Client: My target is bacteriohemerythrin from Dechloromonas. Where does the binder sit?

Consultant: On a mostly helical surface with adjoining loops. Every structure and binding effect here is computed, not measured.

Client: The target sequence is: MTEQVVVPLTGIEEIDQQHTQLVKCLDDLQDYIGSSYGFAAGFTALNTLMDYTRFHFAFEEQLLGQWNYPHLDNHIAEHKAIADDVAALWDGIEAGQEIDEKMVQTIRGWILDHIKAEDLQYANFLADSALP

My starting 65-residue minibinder is: QLSEKKRKEIVELLENVELIEDLFFNGDASGFPLPPSLFKGITDEHFYRFMRLAAKKFIRILKSQ

Predicted starting complex, target first:
């Protein structure tokens, strides 16, 4: 069940590059998880994705801080909400939940919904602020 | 007493531990059929987390009915 998702462009080159890489990681993880790779491969792939997500969120927060984005605190709170959801997901894995296709789809939803809803908001703010 | 099912599960788990050890200590990724986007090696933090999870999984297999 592989679905390609077109990620909206913010117009901010480094952010758009990071979003493209996130989508590629998610697509590749979804493609490989259904092929019974075993626990070690699934664990490694998931940690790589989560490390990159953490890097991306930190990059955004620093950038928005440099721009004096008025809704930075709300944006940080949304990043924290995803981090809390990830922590709960790891609790499930430690209790025996498998790293499977459903888990990947859940993570995919968290990340893509955030990009579509919240990252475009700051991009629109920057474009509007650059006018006159 | 180890059932045949439990024995197979433990062997599979230890094979996965061996894969992670090969990656962490020797840099040997040959057992991981992952694309470059999903594979950046393994950090100390990832290694210790995996070993903790493996230990918990081992205990659960032994305690299962």

Is a design with tryptophan in place of Pro33 and serine in place of Arg49 worth synthesizing?

Consultant: No, predicted binding is far worse than for the parent, meaning the best design so far. There, loop residue Pro33 meets target Tyr37, and Arg49 in helix 2 lies against target Phe43 and Trp90. The variant cannot be placed reliably, and either substitution could be responsible.

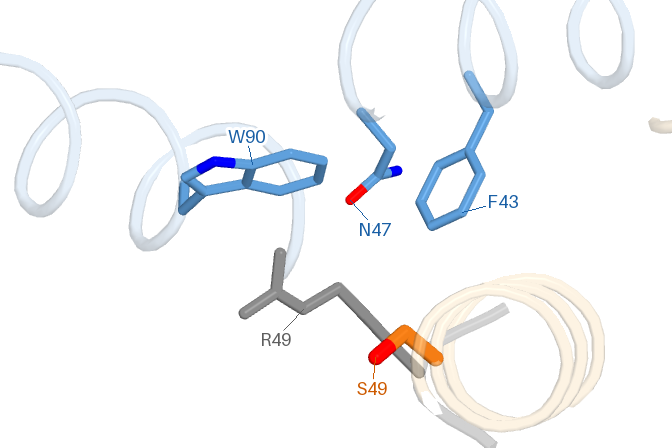
Serine in place of Arg49, with the old side chain gray, the new orange, and target Phe43, Asn47 and Trp90 blue. In every panel, a dashed line is a polar contact in that particular model; a bond that most other predictions lack is treated as absent in the text.

Client: Is isoleucine in place of Phe32, with phenylalanine in place of Leu53, favourable or unfavourable?

Consultant: Unfavourable, by prediction. Loop position 32 loses target Ala40 and Ala41. Position 53, in helix 2, keeps target Phe39, Phe43 and Ile93 but loses Glu94. Both stay hydrophobic, so shape may matter.

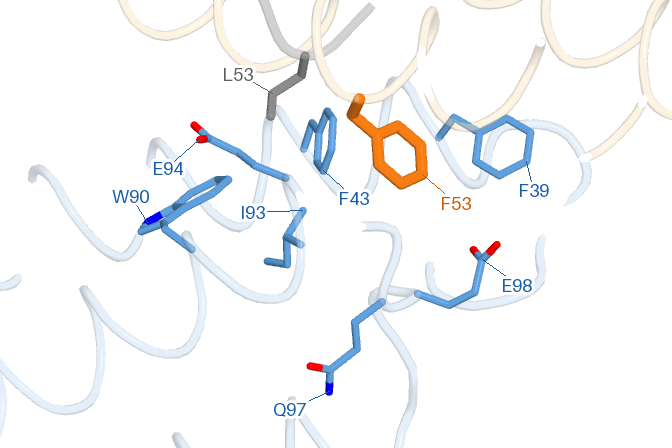
Phenylalanine in place of Leu53, near target Phe39, Phe43, Ile93 and Glu94.

Client: Does glutamate in place of Ile59 make the binder stickier?

Consultant: No, it is modelled as about equally sticky. Neither side chain at this helix 2 position steadily touches the target, so the charge is plausibly tolerated. The parent stays.

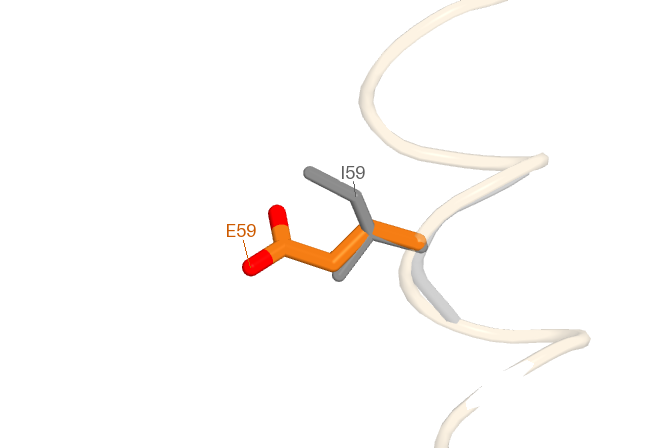
Glutamate in place of Ile59, with no target residue nearby.

Client: Is valine in place of Asn16, with isoleucine in place of Leu34, worth making?

Consultant: No, expect far weaker binding. Asn16, in helix 1, hydrogen-bonds to the target backbone at Phe39 and Ala40, while loop residue Leu34 meets target Ala41 and Thr44. Valine's side chain cannot hydrogen-bond, but with paired substitutions and no dependable structure, the cause is uncertain.

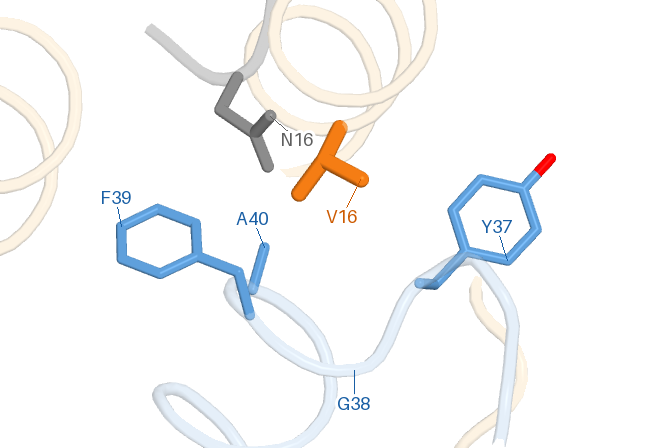
Valine in place of Asn16, near target Phe39 and Ala40.

Client: Is isoleucine in place of Pro33 favourable or unfavourable?

Consultant: Neither; the prediction is neutral. Contact with target Tyr37 gives way to a backbone hydrogen bond to target Tyr32, while binder Phe32 leaves target Ala40 and Ala41. Gains and losses may cancel.

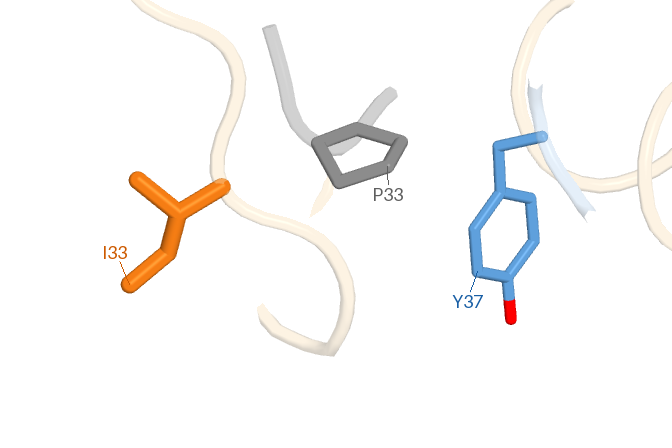
Isoleucine in place of Pro33, near target Tyr37.

Client: Does histidine in place of Asn16, with tyrosine in place of His46, make it stickier?

Consultant: No, less sticky in the model. Histidine reaches target Tyr37 but loses the hydrogen bond to target Phe39. Tyrosine, in helix 2, keeps target Asn47 and adds Phe43 and a hydrogen bond to Thr44, apparently without offsetting the losses.

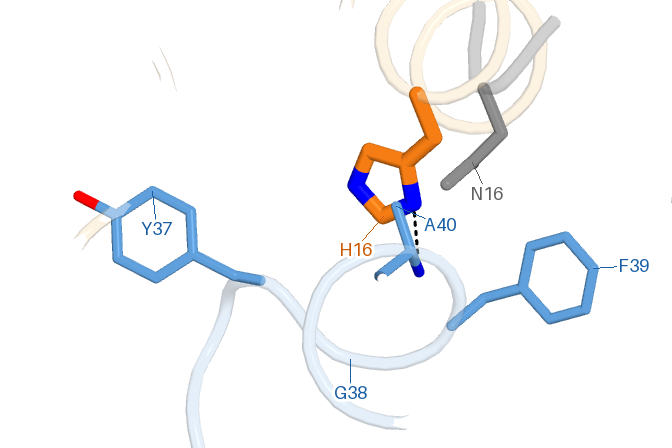
Histidine in place of Asn16, near target Tyr37, Phe39 and Ala40.

Client: Should I synthesize the design with glutamate in place of Leu19 and tryptophan in place of His46?

Consultant: No, computed binding is far worse. Leu19, in helix 1, covers target Ala40; glutamate loses that contact, perhaps because charge suits this nonpolar spot poorly. Tryptophan adds target Phe43 and Thr44, but could share the blame.

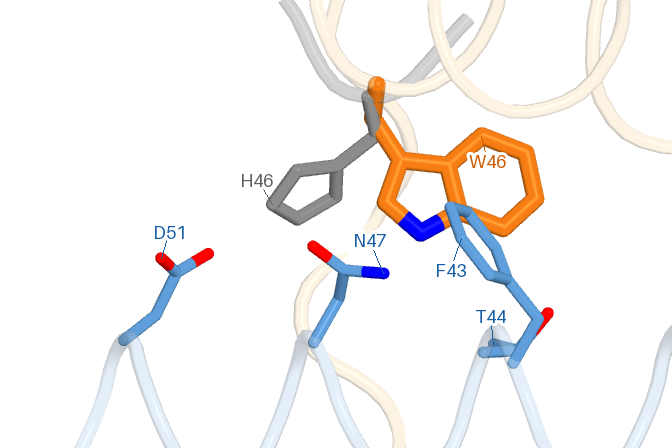
Tryptophan in place of His46, near target Phe43, Thr44 and Asn47.

Client: State whether asparagine in place of Pro35 is favourable or unfavourable.

Consultant: Neither, as modelled. This loop position trades target Asp28 for a glancing contact with target Tyr32. Binder Ser37 also loses its hydrogen bond to that aspartate, suggesting this edge is dispensable.

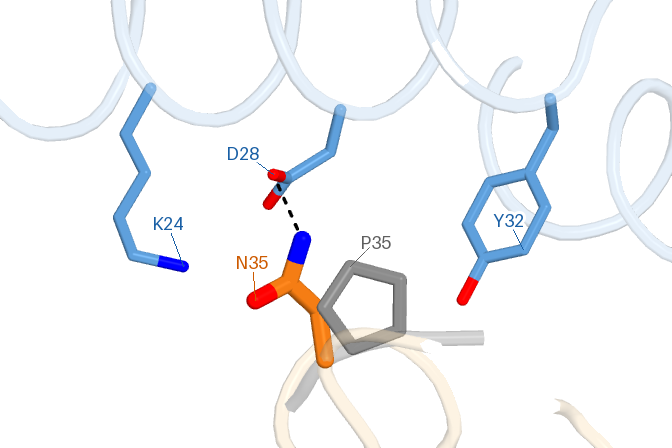
Asparagine in place of Pro35, near target Lys24, Asp28 and Tyr32.

Client: Does threonine in place of Leu34, with leucine in place of Arg52, add stickiness?

Consultant: No, it is predicted to be far less sticky. Threonine offers less nonpolar surface to target Ala41 and Thr44, and leucine cannot keep Arg52's salt bridge from helix 2 to target Glu94. Either might matter; no trustworthy binding arrangement emerges.

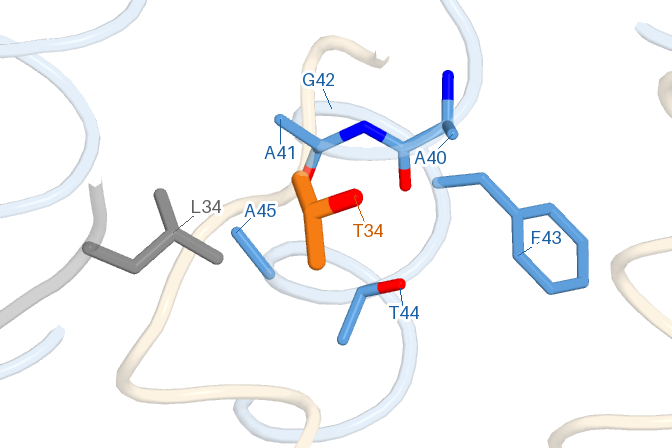
Threonine in place of Leu34, overlaid on the parent's pose near target Ala41 and Thr44.

Client: Is methionine in place of Leu34, with tyrosine in place of Leu53, worth synthesizing?

Consultant: No, expect weaker binding. Position 34 shifts from target Ala41 and Thr44 to target Tyr32 and Tyr37. Tyrosine at 53 loses target Glu94, as phenylalanine does, hinting that rings fit poorly, though neither is tested alone.

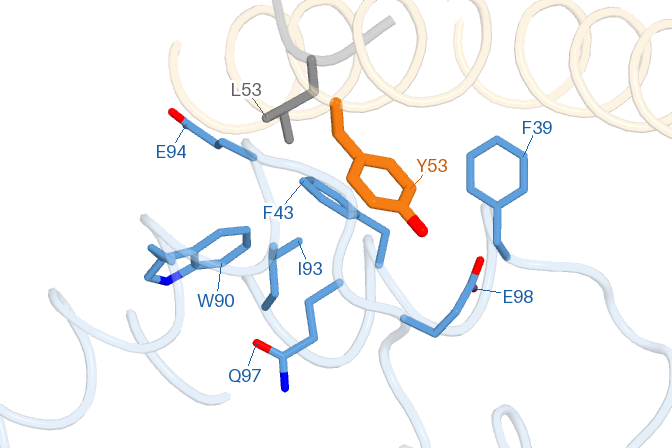
Tyrosine in place of Leu53, near target Phe39, Phe43, Ile93 and Glu94.

Client: Is glutamine in place of Phe50 favourable or unfavourable?

Consultant: Strongly unfavourable, by prediction. Phe50, in helix 2, rests against target Phe39, Ala40 and Phe43; with polar glutamine, the binder finds no convincing placement. This lone substitution suggests the ring is a hydrophobic anchor.

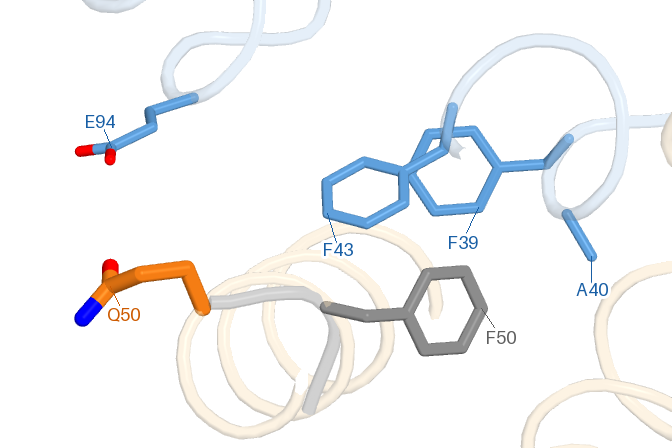
Glutamine in place of Phe50, overlaid on the parent's pose near target Phe39, Ala40 and Phe43.

Client: Does histidine in place of Asn16, alone, make it stickier?

Consultant: No, it is computed to be less sticky. Again the hydrogen bond to target Ala40 survives while that to Phe39 disappears. The smaller asparagine probably fits this stretch of backbone better.

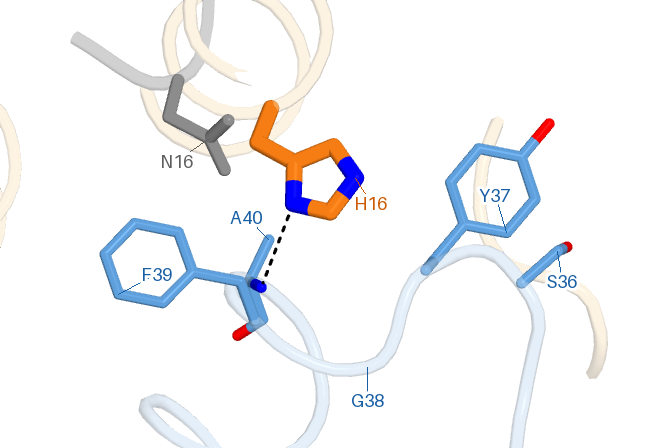
Histidine in place of Asn16, near target Ser36, Tyr37, Phe39 and Ala40.

Client: Is tyrosine in place of Phe32 worth making?

Consultant: Yes, likely: predicted binding improves, and this becomes the parent. The ring moves from target Ala40 and Ala41 to Tyr37. Binder Glu12 now meets target Ser36, and binder Asn16 gains target Tyr37 and a hydrogen bond to Ser36's backbone. The more polar ring may encourage closer seating against this target loop.

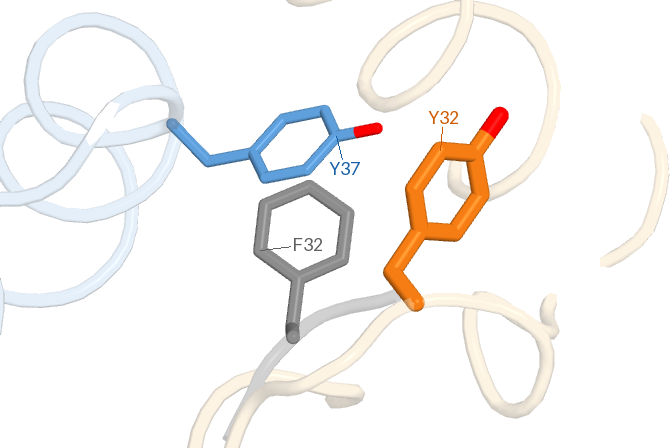
Tyrosine in place of Phe32, near target Tyr37.

Client: Is methionine in place of Ile20, with lysine in place of His46, favourable or unfavourable?

Consultant: Favourable in the model, so both carry forward. Position 20, in helix 1, still touches target Ala40. Lysine keeps target Phe43 and Asn47 and adds a salt bridge to Asp51. That charge pairing is a plausible cause, though methionine may contribute.

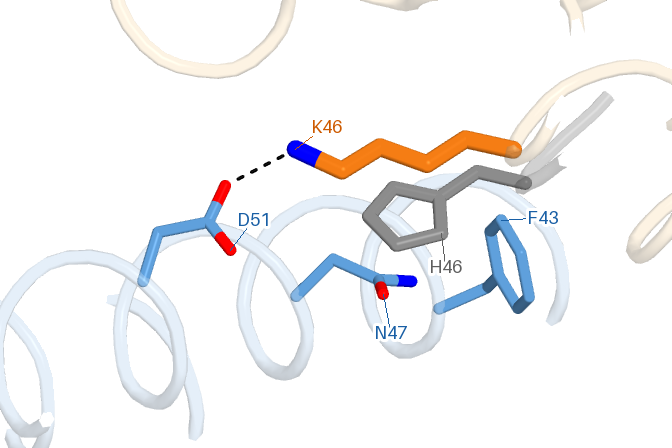
Lysine in place of His46, near target Phe43, Asn47 and Asp51.

Client: Does alanine in place of Pro36 make it stickier?

Consultant: No, expect about the same stickiness, so the parent stays. Neither residue at this loop position makes lasting contact with the target.

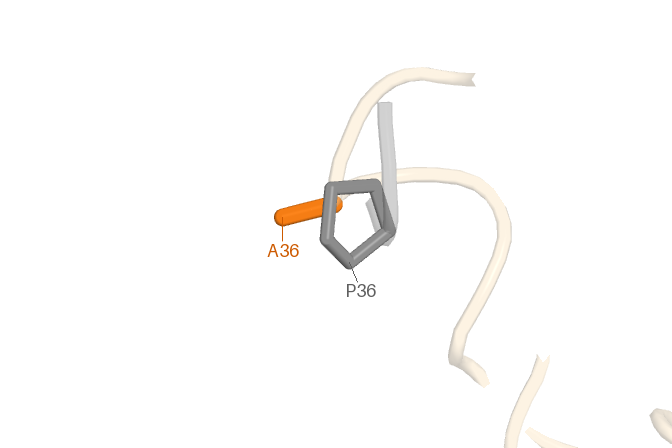
Alanine in place of Pro36, with no target residue nearby.

Client: Does arginine in place of Glu15, with aspartate in place of Leu53, merit synthesis?

Consultant: No, modelled binding is far worse. Position 15, in helix 1, only grazes the target either way. Aspartate gives up leucine's fit against target Phe43, Ile93 and Glu94, and binder Lys56 loses its salt bridge to Glu94. A short acid probably suits this hydrophobic, acid-edged patch poorly, though its effect is not isolated.

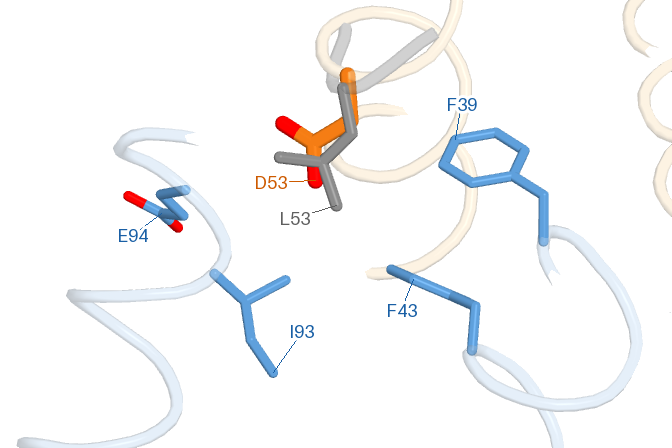
Aspartate in place of Leu53, near target Phe39, Phe43, Ile93 and Glu94.

Client: Is phenylalanine in place of Leu34, with proline in place of Asp44, favourable or unfavourable?

Consultant: Neither; predicted binding is about unchanged, and neither is kept. Phenylalanine retains target Tyr32 and Tyr37 and adds Ala41. Position 44, in helix 2, has no consistent contact before or after.

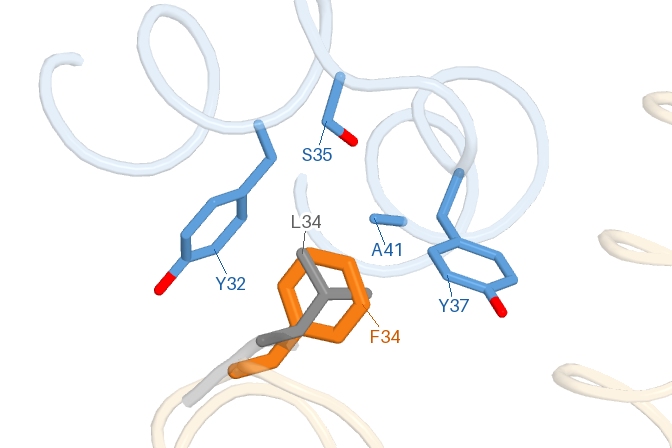
Phenylalanine in place of Leu34, near target Tyr32, Ser35, Tyr37 and Ala41.

Client: Does methionine in place of Leu19, with phenylalanine in place of Leu34, make it stickier?

Consultant: Yes, stickier by prediction, and both are kept. Methionine retains target Tyr37 and Ala40. The broader phenylalanine adds target Ser35 and Ala41 to Tyr32 and Tyr37. Methionine may supply the gain, or proline may mask phenylalanine's benefit in the previous design; the contacts do not settle it.

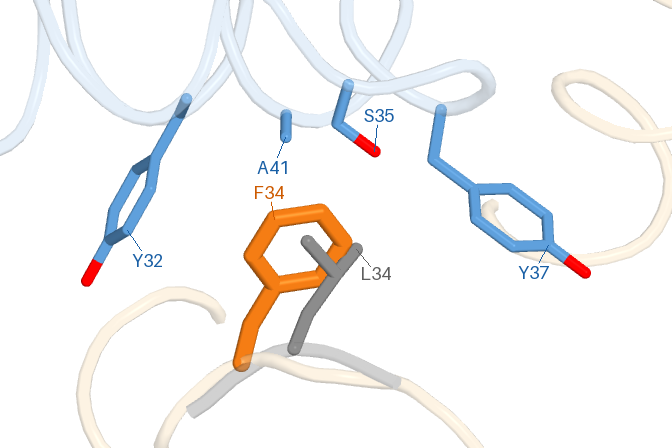
Phenylalanine in place of Leu34, beside target Tyr32, Ser35, Tyr37 and Ala41.

Client: Which design is best overall?

Consultant: This latest one, with Met19, Met20, Tyr32, Phe34 and Lys46, is predicted to bind far better than the start and has a confidently modelled interface. Its sequence is: QLSEKKRKEIVELLENVEMMEDLFFNGDASGYPFPPSLFKGITDEKFYRFMRLAAKKFIRILKSQ

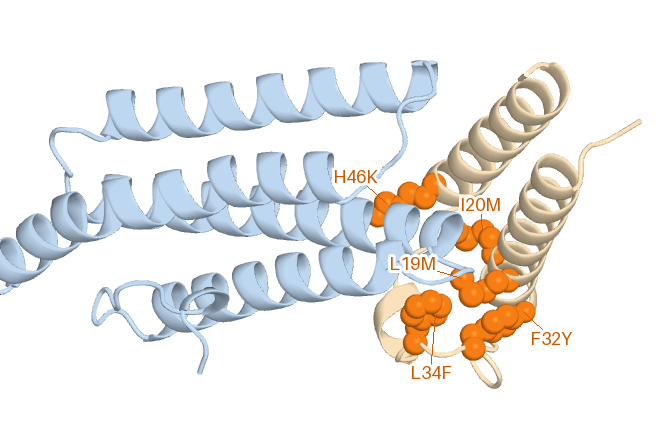
The final complex, with the target pale blue, the binder pale orange and substituted side chains as orange spheres.

Client: What does this target want from a binder?

Consultant: The predictions favour a hydrophobic centre, with binder Phe50 and Leu53 covering target Phe39, Phe43 and Ile93, and a small amide, binder Asn16, bonding to the target backbone. They favour aromatics at binder positions 32 and 34 beside target Tyr37, and flexible nonpolar side chains at 19 and 20 over target Ala40. Around these, positive binder residues meet target acids: Lys46 pairs with Asp51, Lys57 with Glu98, and Arg49, Arg52 and Lys56 with Glu94.

They argue against glutamine at binder position 50 and histidine at 16. Less certainly, since the evidence comes from paired substitutions, they disfavour valine at 16, acids at 19 or 53, rings at 53, and removing the arginines at 49 or 52.